# Mutating an antibody Fv against TatB

The target was preprotein translocase subunit TatB from a Nitrososphaerota archaeon, possibly a single domain of it: MSKEIEISNEEITELETNSSSIDMEGEVCPYPQIIAREELKKIEPGGIVIIKTDHVMATKAVPQSVIEEISKYGIWKSGAGQYKIVLWKKSK

Starting Fv, with its heavy (H:) and light (L:) chains each numbered sequentially: VH: EVQLVQSGAEVKKPGASVKVSCKASGYNLTRSSMHWVRQAPGQGLEWIGYIFPLIGDTTYRRKFQGRVTMTADTSTSTVYMELSSLRSEDTAVYYCARLRSRGSPGHYWGQGTLVTVSS VL: DVQVTQSPSSLSASVGDRVTITCRSSQSALDSDGYNLLSWYLHKPGKAPQLLIYEASNRASGVPDRFSGSGSGTDFTLTISSLQPEDFATYYCQQVDDYLFTFGQGTKVEIK

The predicted pose of the binder on its target:
């Protein structure tokens, strides 16, 4: 049922090697959700969108806002209250 | 390198409008709020509002509601602020700025645009 | 509307002095995650404002150790431990509340 997976420090480094993170730190709702939706439209099926945020509520709101468009998602958290939301676009 | 480059100084008469531009480079304008802040001579900094360029969504300080219009042209990476019904107290340096709510790295300011309103 | 008041409005000081500026807000600056959305800026005539402190107490990149911020909720302090010649400027606190940005009225620090 849950589409959320755990992301380790090694995994986030590897994911960012193959994708760029979109910086949404300091941006308020609903802008991270809007950006996530727009970026998912631009990528190929099975691709990845990574959103950086410093608002913990976005880590819940962003995946939920695009839940029908993604196969899974992960939340990476730094020790300094920064987050990366990784969204995998559905294959078909 | 991030840069915010504003249009040049303007001189206007009371009752006119002014439109100041802010061209962004070094980042994707569509993904960030752009703020406008002014400082009148001998006064403090005053926040006017922001625009989120991707969708043109705006928030203005109540004092400016009805007189300010912010727009964006994402194809040229440029944001505009238009202030109408100008008064002498609108004489100020106007800054565009990328401001962050939590103060993460990435605060950037334009060089400022002097707008002078004189009869 | 949030009201942000700085004290004092101006002060005169000498190089080497300890300077303290306070910022009081009508609304708590704490967000839902417990971070204070309160920043301090330095502003000199003819230049863009410069961020000094964010989240009440974190120094921005390149800001000297002599600048420190403290406080939480509605009461905040900027301290300059030993004033230098380049520190004569106007200082602003700035709060975010309900996604509206409010600057204090400023504190002008002048050479004695």
């Amino acid at each position: 049922m849950s589409k959320e997976i755990e992301i380790s420090n090694e995994e986030i480094t590897e994911l960012e090697t193959n994708s760029s993170s979109i910086d949404m730190e300091g941006e308020v709702c609903p802008y991270p959700q809007i950006i996530a939706r727009e970026e998912l439209k631009k990528i190929e099926p099975g691709g990845i969108v990574i959103i950086k945020t410093d608002h913990v509520m976005a880590t819940k709101a962003v995946p939920q806002s695009v839940i029908e468009e993604i196969s899974k998602y992960g939340i990476w958290k730094s020790g300094a209250g920064q987050y990366k939301i990784v969204l995998w676009k559905k294959s078909k | 390198e991030v840069q915010l480059v504003q249009s040049g100084a303007e001189v206007k008469k009371p009752g006119a409008s002014v439109k100041v531009s802010c061209k962004a480079s070094g980042y994707n304008l569509t993904r960030s709020s752009m703020h406008w802040v002014r400082q009148a001579p001998g006064q403090g900094l005053e926040w006017i509002g922001y625009i989120f360029p991707l969708i043109g969504d705006t928030t203005y300080r109540r004092k400016f509601q009805g007189r300010v219009t912010m727009t964006a042209d994402t194809s040229t990476s440029t944001v505009y602020m238009e202030l109408s019904s100008l008064r002498s107290e609108d004489t100020a340096v106007y800054y565009c700025a990328r401001l962050r709510s939590r103060g993460s790295p990435g605060h950037y300011w334009g060089q400022g645009t002097l707008v002078t309103v004189s009869s | 509307d949030v009201q942000v008041t700085q004290s004092p409005s101006s002060l005169s000081a000498s190089v080497g002095d300890r300077v303290t500026i306070t910022c009081r807000s009508s609304q708590s600056a704490l967000d839902s995650d417990g971070y204070n959305l309160l920043s301090w800026y330095l502003h000199k005539p003819g230049k863009a404002p410069q961020l000094l402190i964010y989240e009440a107490s974190n120094r921005a990149s390149g800001v000297p150790d002599r600048f420190s911020g403290s406080g939480s909720g509605t009461d905040f302090t900027l301290t300059i431990s030993s004033l230098q010649p380049e520190d004569f400027a106007t200082y602003y606190c700035q709060q975010v509340d309900d996604y509206l940005f409010t600057f204090g009225q400023g504190t002008k620090v002048e050479i004695k």

Every structure and binding effect described here was computed, and none was measured.

## H:S101H/L:A29V

H:S101, in CDR-H3, hydrogen-bonded to target H55 and the backbone of target G26, while L:A29, in CDR-L1, had no stable target contact. The predicted verdict on H:S101H/L:A29V was improved binding, and this candidate became the parent sequence.

The histidine kept the backbone-to-backbone bond with target G26 and lay against target G26, V28 and H55. Elsewhere, H:F52 gained contact with target E27, and L:D33 lost a bond to the target V56 backbone. Since L:V29 also made no contact, fuller packing by the histidine ring seemed the likelier cause, although neither mutation was tested alone.

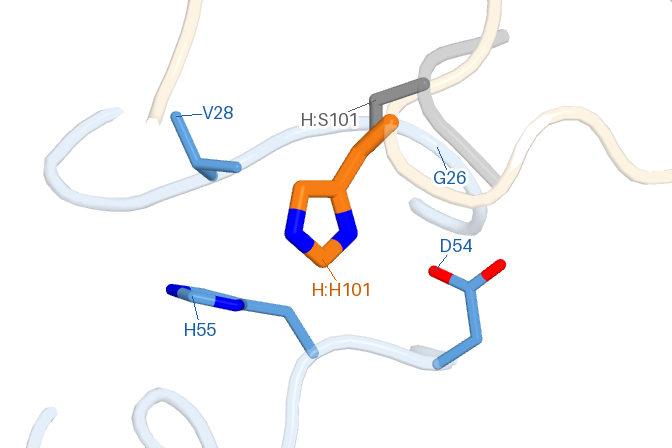
H:S101H with target G26, V28, D54 and H55, showing the old side chain in gray, the new one in orange and target residues in blue. Each close-up shows one of several predicted models, with close polar atoms joined by dashes; some don't hold up in repeat predictions, and the text doesn't count them.

## L:D33L/L:Y99I

L:D33, in CDR-L1, touched target V56 and hydrogen-bonded to target Y83, while L:Y99, in CDR-L3, rested on target V28. With L:D33L/L:Y99I, predicted affinity fell below that of the parent sequence.

Both aliphatic replacements kept their packing partners, but the bond to target Y83 disappeared. Losing either the carboxylate or the broad aromatic ring could have been responsible.

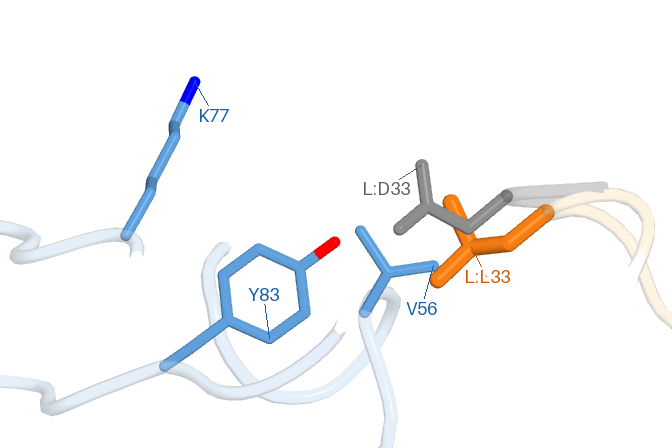
L:D33L with target V56, K77 and Y83.

## H:Y50D

H:Y50, in CDR-H2, both packed against and hydrogen-bonded to Y31 on a target helix. Under H:Y50D, interaction with the target was predicted to be disfavored.

The aspartate made no lasting contact. It was probably too short to reach the target tyrosine, and it offered no ring to pack with.

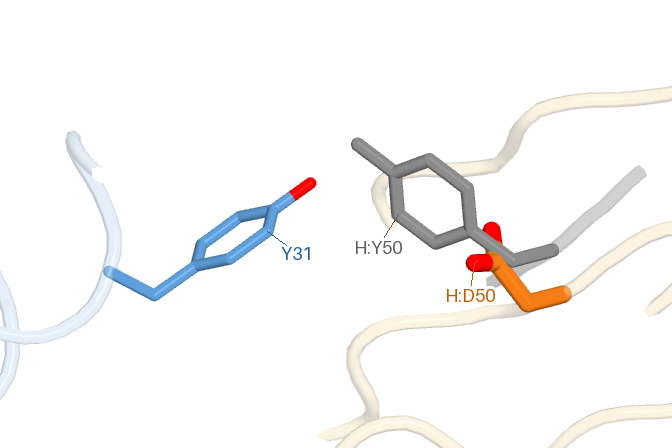
H:Y50D with target Y31.

## H:H101W

H:H101 lay against the target loop residues G26, V28 and H55. The computed verdict on H:H101W was essentially unchanged binding, so the histidine stayed.

Tryptophan preserved these contacts and the backbone bond to target G26, and added a hydrogen bond to target D54. The site apparently had room for a larger ring, but an extra hydrogen bond may gain little when it replaces one to water.

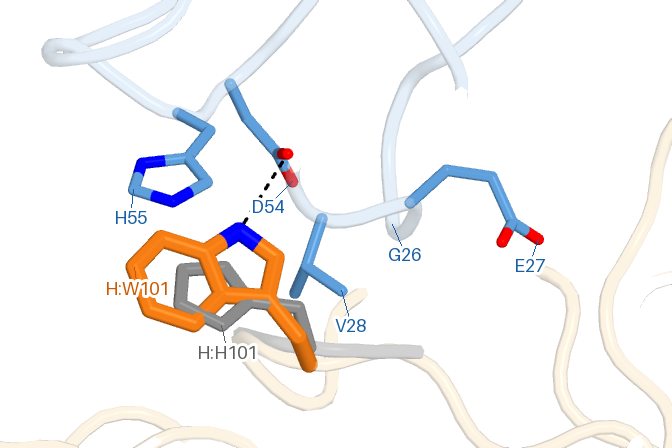
H:H101W with target G26, E27, V28, D54 and H55.

## H:H101L/H:R102P

Next to H:H101 and its contacts with target G26, V28 and H55, H:R102 leaned on target D54 and bonded to the backbones of target D54 and G81. Modelled affinity for H:H101L/H:R102P dropped far below that of the parent sequence.

The complex could not be placed reliably, leaving no new contacts to interpret. Proline restricts the backbone and lacks arginine's hydrogen-bond donors, so it may have disrupted CDR-H3, but this candidate could not separate its effect from the leucine's.

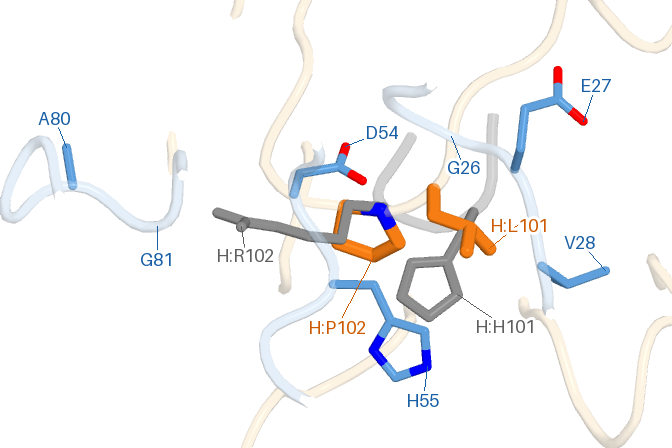
H:H101L/H:R102P with target G26, E27, V28, D54, H55, A80 and G81.

## H:S33E/L:Y35F

H:S33, in CDR-H1, held target E27 through both backbone and side-chain hydrogen bonds. L:Y35, in CDR-L1, touched target G81 and bonded to its backbone. Under H:S33E/L:Y35F, the modelled interaction weakened.

The glutamate lost both bonds and put a negative charge beside target E27, while the phenylalanine only grazed target D54. Among other shifts, H:F52 lost contact with target M24 and E27. Replacing hydrogen bonds with charge repulsion looked like the larger cost, though both mutations had removed contacts.

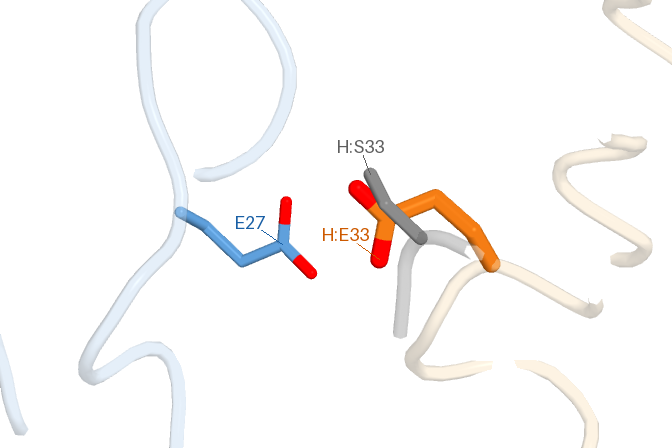
H:S33E with target E27.

## L:Y35F

This candidate removed only the hydroxyl of L:Y35, the residue that contacted target G81. The verdict on L:Y35F was little change in predicted binding, and it was not carried forward.

The phenylalanine had no persistent target contact, which suggested that the link to target G81 was dispensable. It also pointed to H:S33E as the damaging half of the previous pair.

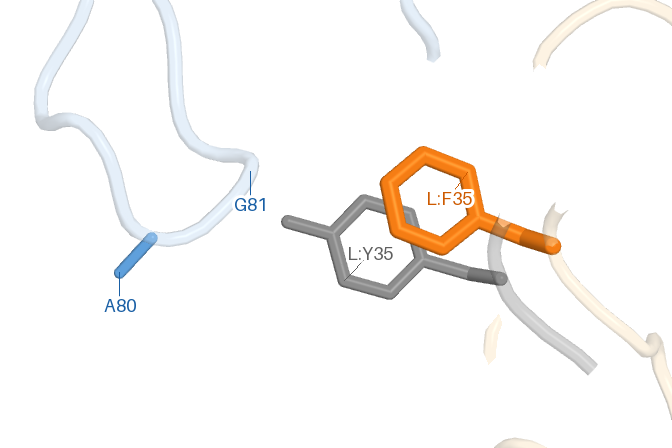
L:Y35F with target A80 and G81.

## H:H101S/L:Y35V

H:H101 covered target G26, V28 and H55, and L:Y35 reached target G81. For H:H101S/L:Y35V, computed affinity was diminished relative to the parent sequence.

The restored serine bonded to the target G26 backbone but lacked the histidine's packing, and H:F52 lost contact with target E27. The valine did not engage the target. This fitted a benefit from a larger side chain at H:101, although removing the ring at L:35 may also have mattered.

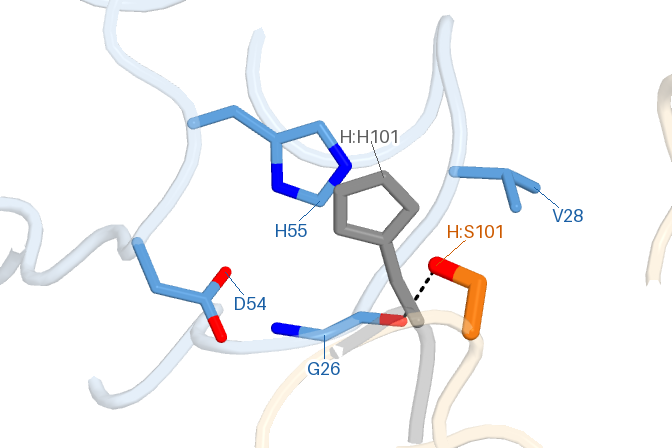
H:H101S with target G26, V28, D54 and H55.

## L:D33F

L:D33 sat against target V56 and bonded to target Y83. Under L:D33F, binding was expected to be less favorable.

The phenylalanine traded both contacts for packing against target M57. L:Y35 also let go of target G81, while H:S32 gained a bond to target E27. Together with the earlier leucine-containing candidate, this suggested that L:33 suited a small polar residue despite the hydrophobic side chains nearby.

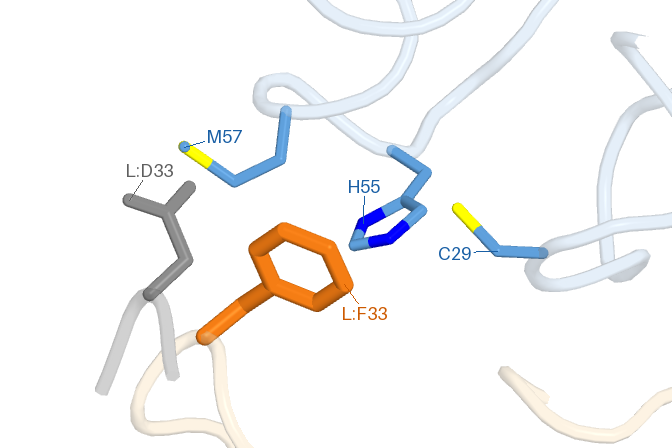
L:D33F with target C29, H55 and M57, with the old binder laid onto the new pose.

## H:R102L/L:Y99F

H:R102 bonded to the backbones of target D54 and G81, and L:Y99 lay on target V28. The modelled verdict on H:R102L/L:Y99F was reduced binding.

The leucine still touched target D54 but made neither hydrogen bond, while the phenylalanine contacted target V28 and C29. Exposed backbone carbonyls suit a donor such as arginine, so its loss was a plausible cause, though the missing tyrosine hydroxyl could not be excluded.

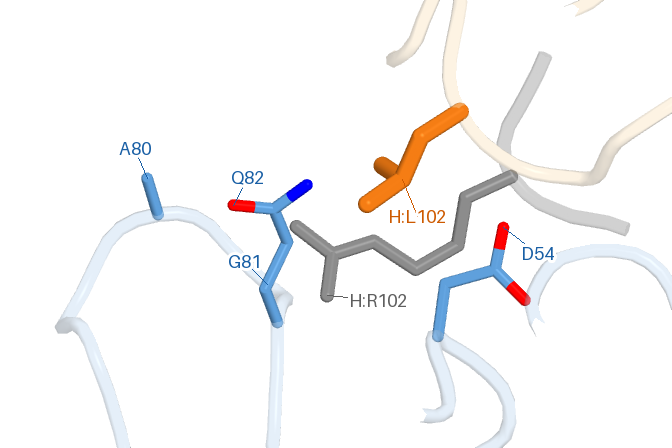
H:R102L with target D54, A80, G81 and Q82, with the old binder laid onto the new pose.

## H:H101E

H:H101 occupied the site formed by target G26, V28 and H55. With H:H101E, predicted affinity fell sharply from that of the parent sequence.

No trustworthy bound arrangement emerged, so contacts could not explain the result. One reasonable inference was that nearby target E27 and D54 repelled the new carboxylate.

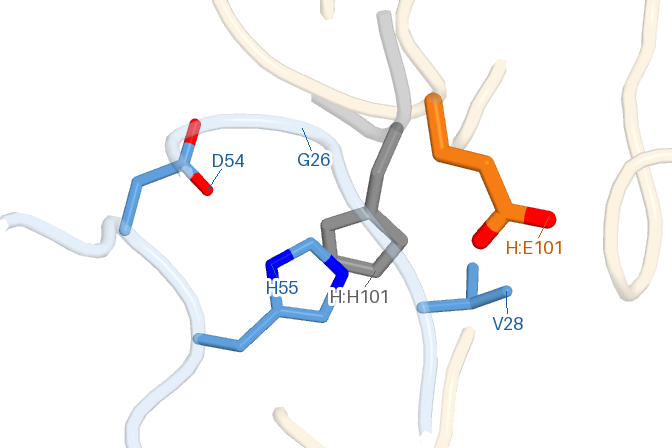
H:H101E with target G26, V28, D54 and H55.

## H:H101Q

The same histidine, packed against target G26, V28 and H55, next became glutamine. Under H:H101Q, the predicted interaction was largely unaffected, and the parent sequence was kept.

Glutamine retained the backbone bond to target G26 and the contact with target V28. Because it is nearly the same shape as glutamate but neutral, the comparison implicated charge in the previous result.

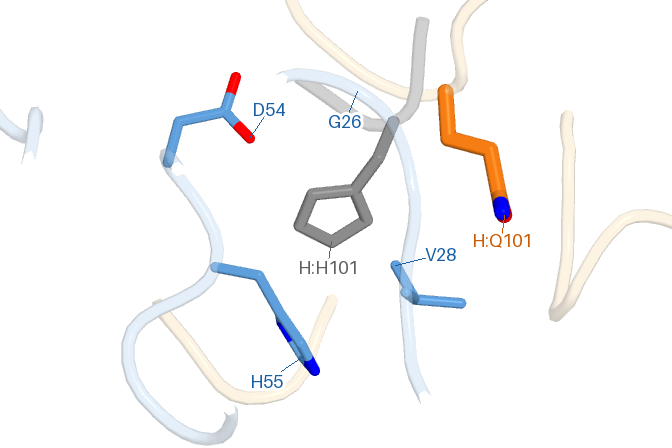
H:H101Q with target G26, V28, D54 and H55.

## H:H101L/L:Y99H

H:H101 and L:Y99 both touched target V28, with the histidine also meeting target G26 and H55. H:H101L/L:Y99H roughly retained the computed affinity of the parent sequence and was not adopted.

The leucine packed against target G26, D54 and H55, and its backbone bonded to target D54 instead of G26. L:H99 kept the contact with target V28. Leucine was thus tolerated at H:101, at least in this pairing, which made proline the stronger suspect in H:H101L/H:R102P.

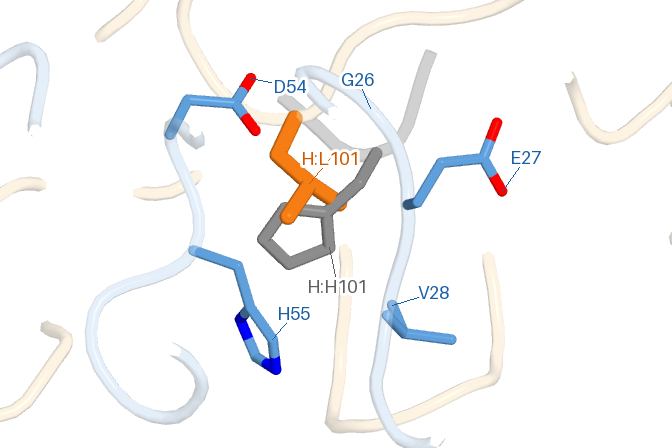
H:H101L with target G26, E27, V28, D54 and H55.

## H:R31Y/H:L54Y

H:R31, in CDR-H1, lay on target I22 and I35 and formed a salt bridge with target E39, but it was also near the positive target K42. H:L54, in CDR-H2, only brushed target I34, I35 and E38. The predicted verdict on H:R31Y/H:L54Y was stronger binding, and both mutations entered the parent sequence.

H:Y31 kept the packing and hydrogen-bonded to target E39 without the like-charge pairing, while H:Y54 settled against target I35 and E38. H:R102 and L:Y35 lost their contacts with target G81. Relief of repulsion, better coverage of the helix, or both could have explained the gain.

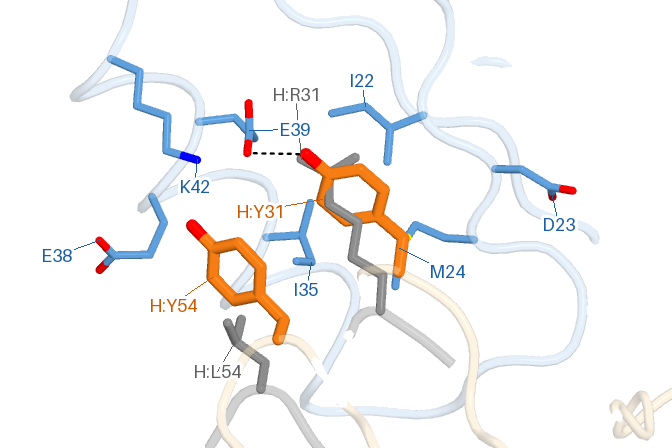
H:R31Y/H:L54Y with target I22, D23, M24, I35, E38, E39 and K42.

## H:P105R

H:P105, in CDR-H3, had no regular partner on the target. With H:P105R, predicted affinity rose far above that of the parent sequence, and the mutation was carried forward.

The arginine formed a salt bridge with target E25. In addition, H:R100 gained a salt bridge with target E27, H:H101 another bond to the target G26 backbone, and L:Y99 a hydrogen bond to target E27. A long, positive side chain probably complemented this acidic loop, and removing proline may also have let CDR-H3 fit it more closely.

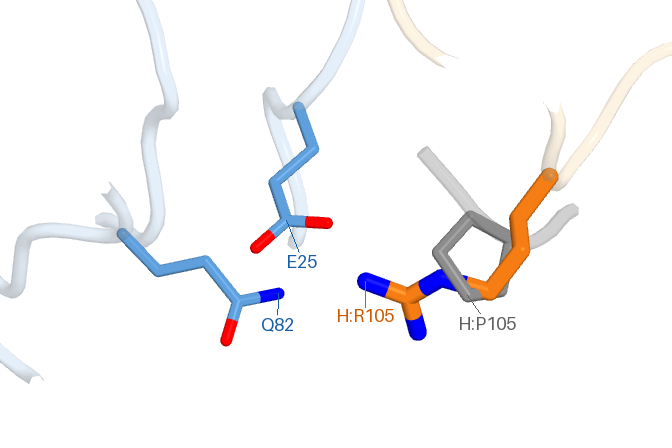
H:P105R with target E25 and Q82.

## H:D57W

H:D57, in CDR-H2, touched target Y31 and hydrogen-bonded to it. Under H:D57W, interaction with the target was predicted to be strongly disfavored, so the aspartate stayed.

Tryptophan still packed against target Y31 but lost the hydrogen bond, and H:Y31 lost its bond to target E39. The target tyrosine apparently needed a compact acceptor here, and the bulky ring may have disturbed the fit along the helix.

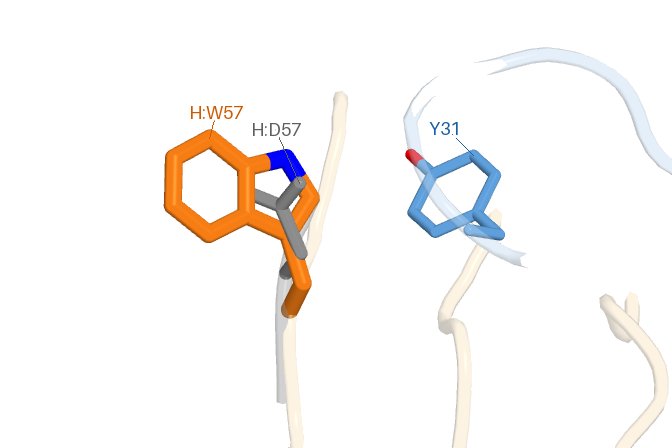
H:D57W with target Y31.

## The final design and what the target favored

The best design combined H:R31Y/H:L54Y/H:S101H/H:P105R with L:A29V, and its predicted binding was far better than that of the starting Fv.

Final sequence: VH: EVQLVQSGAEVKKPGASVKVSCKASGYNLTYSSMHWVRQAPGQGLEWIGYIFPYIGDTTYRRKFQGRVTMTADTSTSTVYMELSSLRSEDTAVYYCARLRHRGSRGHYWGQGTLVTVSS VL: DVQVTQSPSSLSASVGDRVTITCRSSQSVLDSDGYNLLSWYLHKPGKAPQLLIYEASNRASGVPDRFSGSGSGTDFTLTISSLQPEDFATYYCQQVDDYLFTFGQGTKVEIK

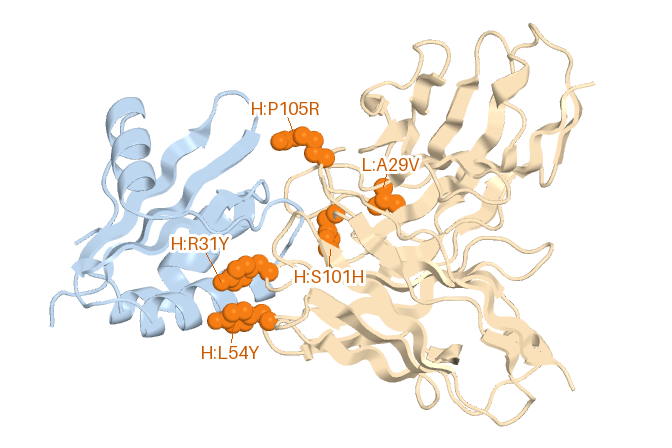
The whole final complex, with the target in pale blue, the binder in pale orange and side chains that differ from the start as orange spheres.

Opposite the acidic target loop from E25 to V28, the predictions favored positive charge and hydrogen-bond donors. H:R105 and H:R100 supplied salt bridges, while H:S33 and L:Y99 bonded to target E27. Nearby, H:R102 held the target D54 backbone. H:101 accepted histidine, tryptophan, glutamine and, in one pairing, leucine, which suggested that it needed some bulk and no negative charge.

Along the target helix from Y31 to K42, the predictions favored aromatic packing combined with hydrogen bonding. Tyrosines at H:31, H:50 and H:54 provided both, supported by the hydrophobic H:F52 and H:I55. Small polar side chains were preferred at H:57, facing target Y31, and at L:33, facing target H55 to M57.

The predictions argued against acidic residues at H:33, H:50 and H:101, against bulky hydrophobic replacements for H:D57 and L:D33, and, less certainly, against proline or leucine at H:102.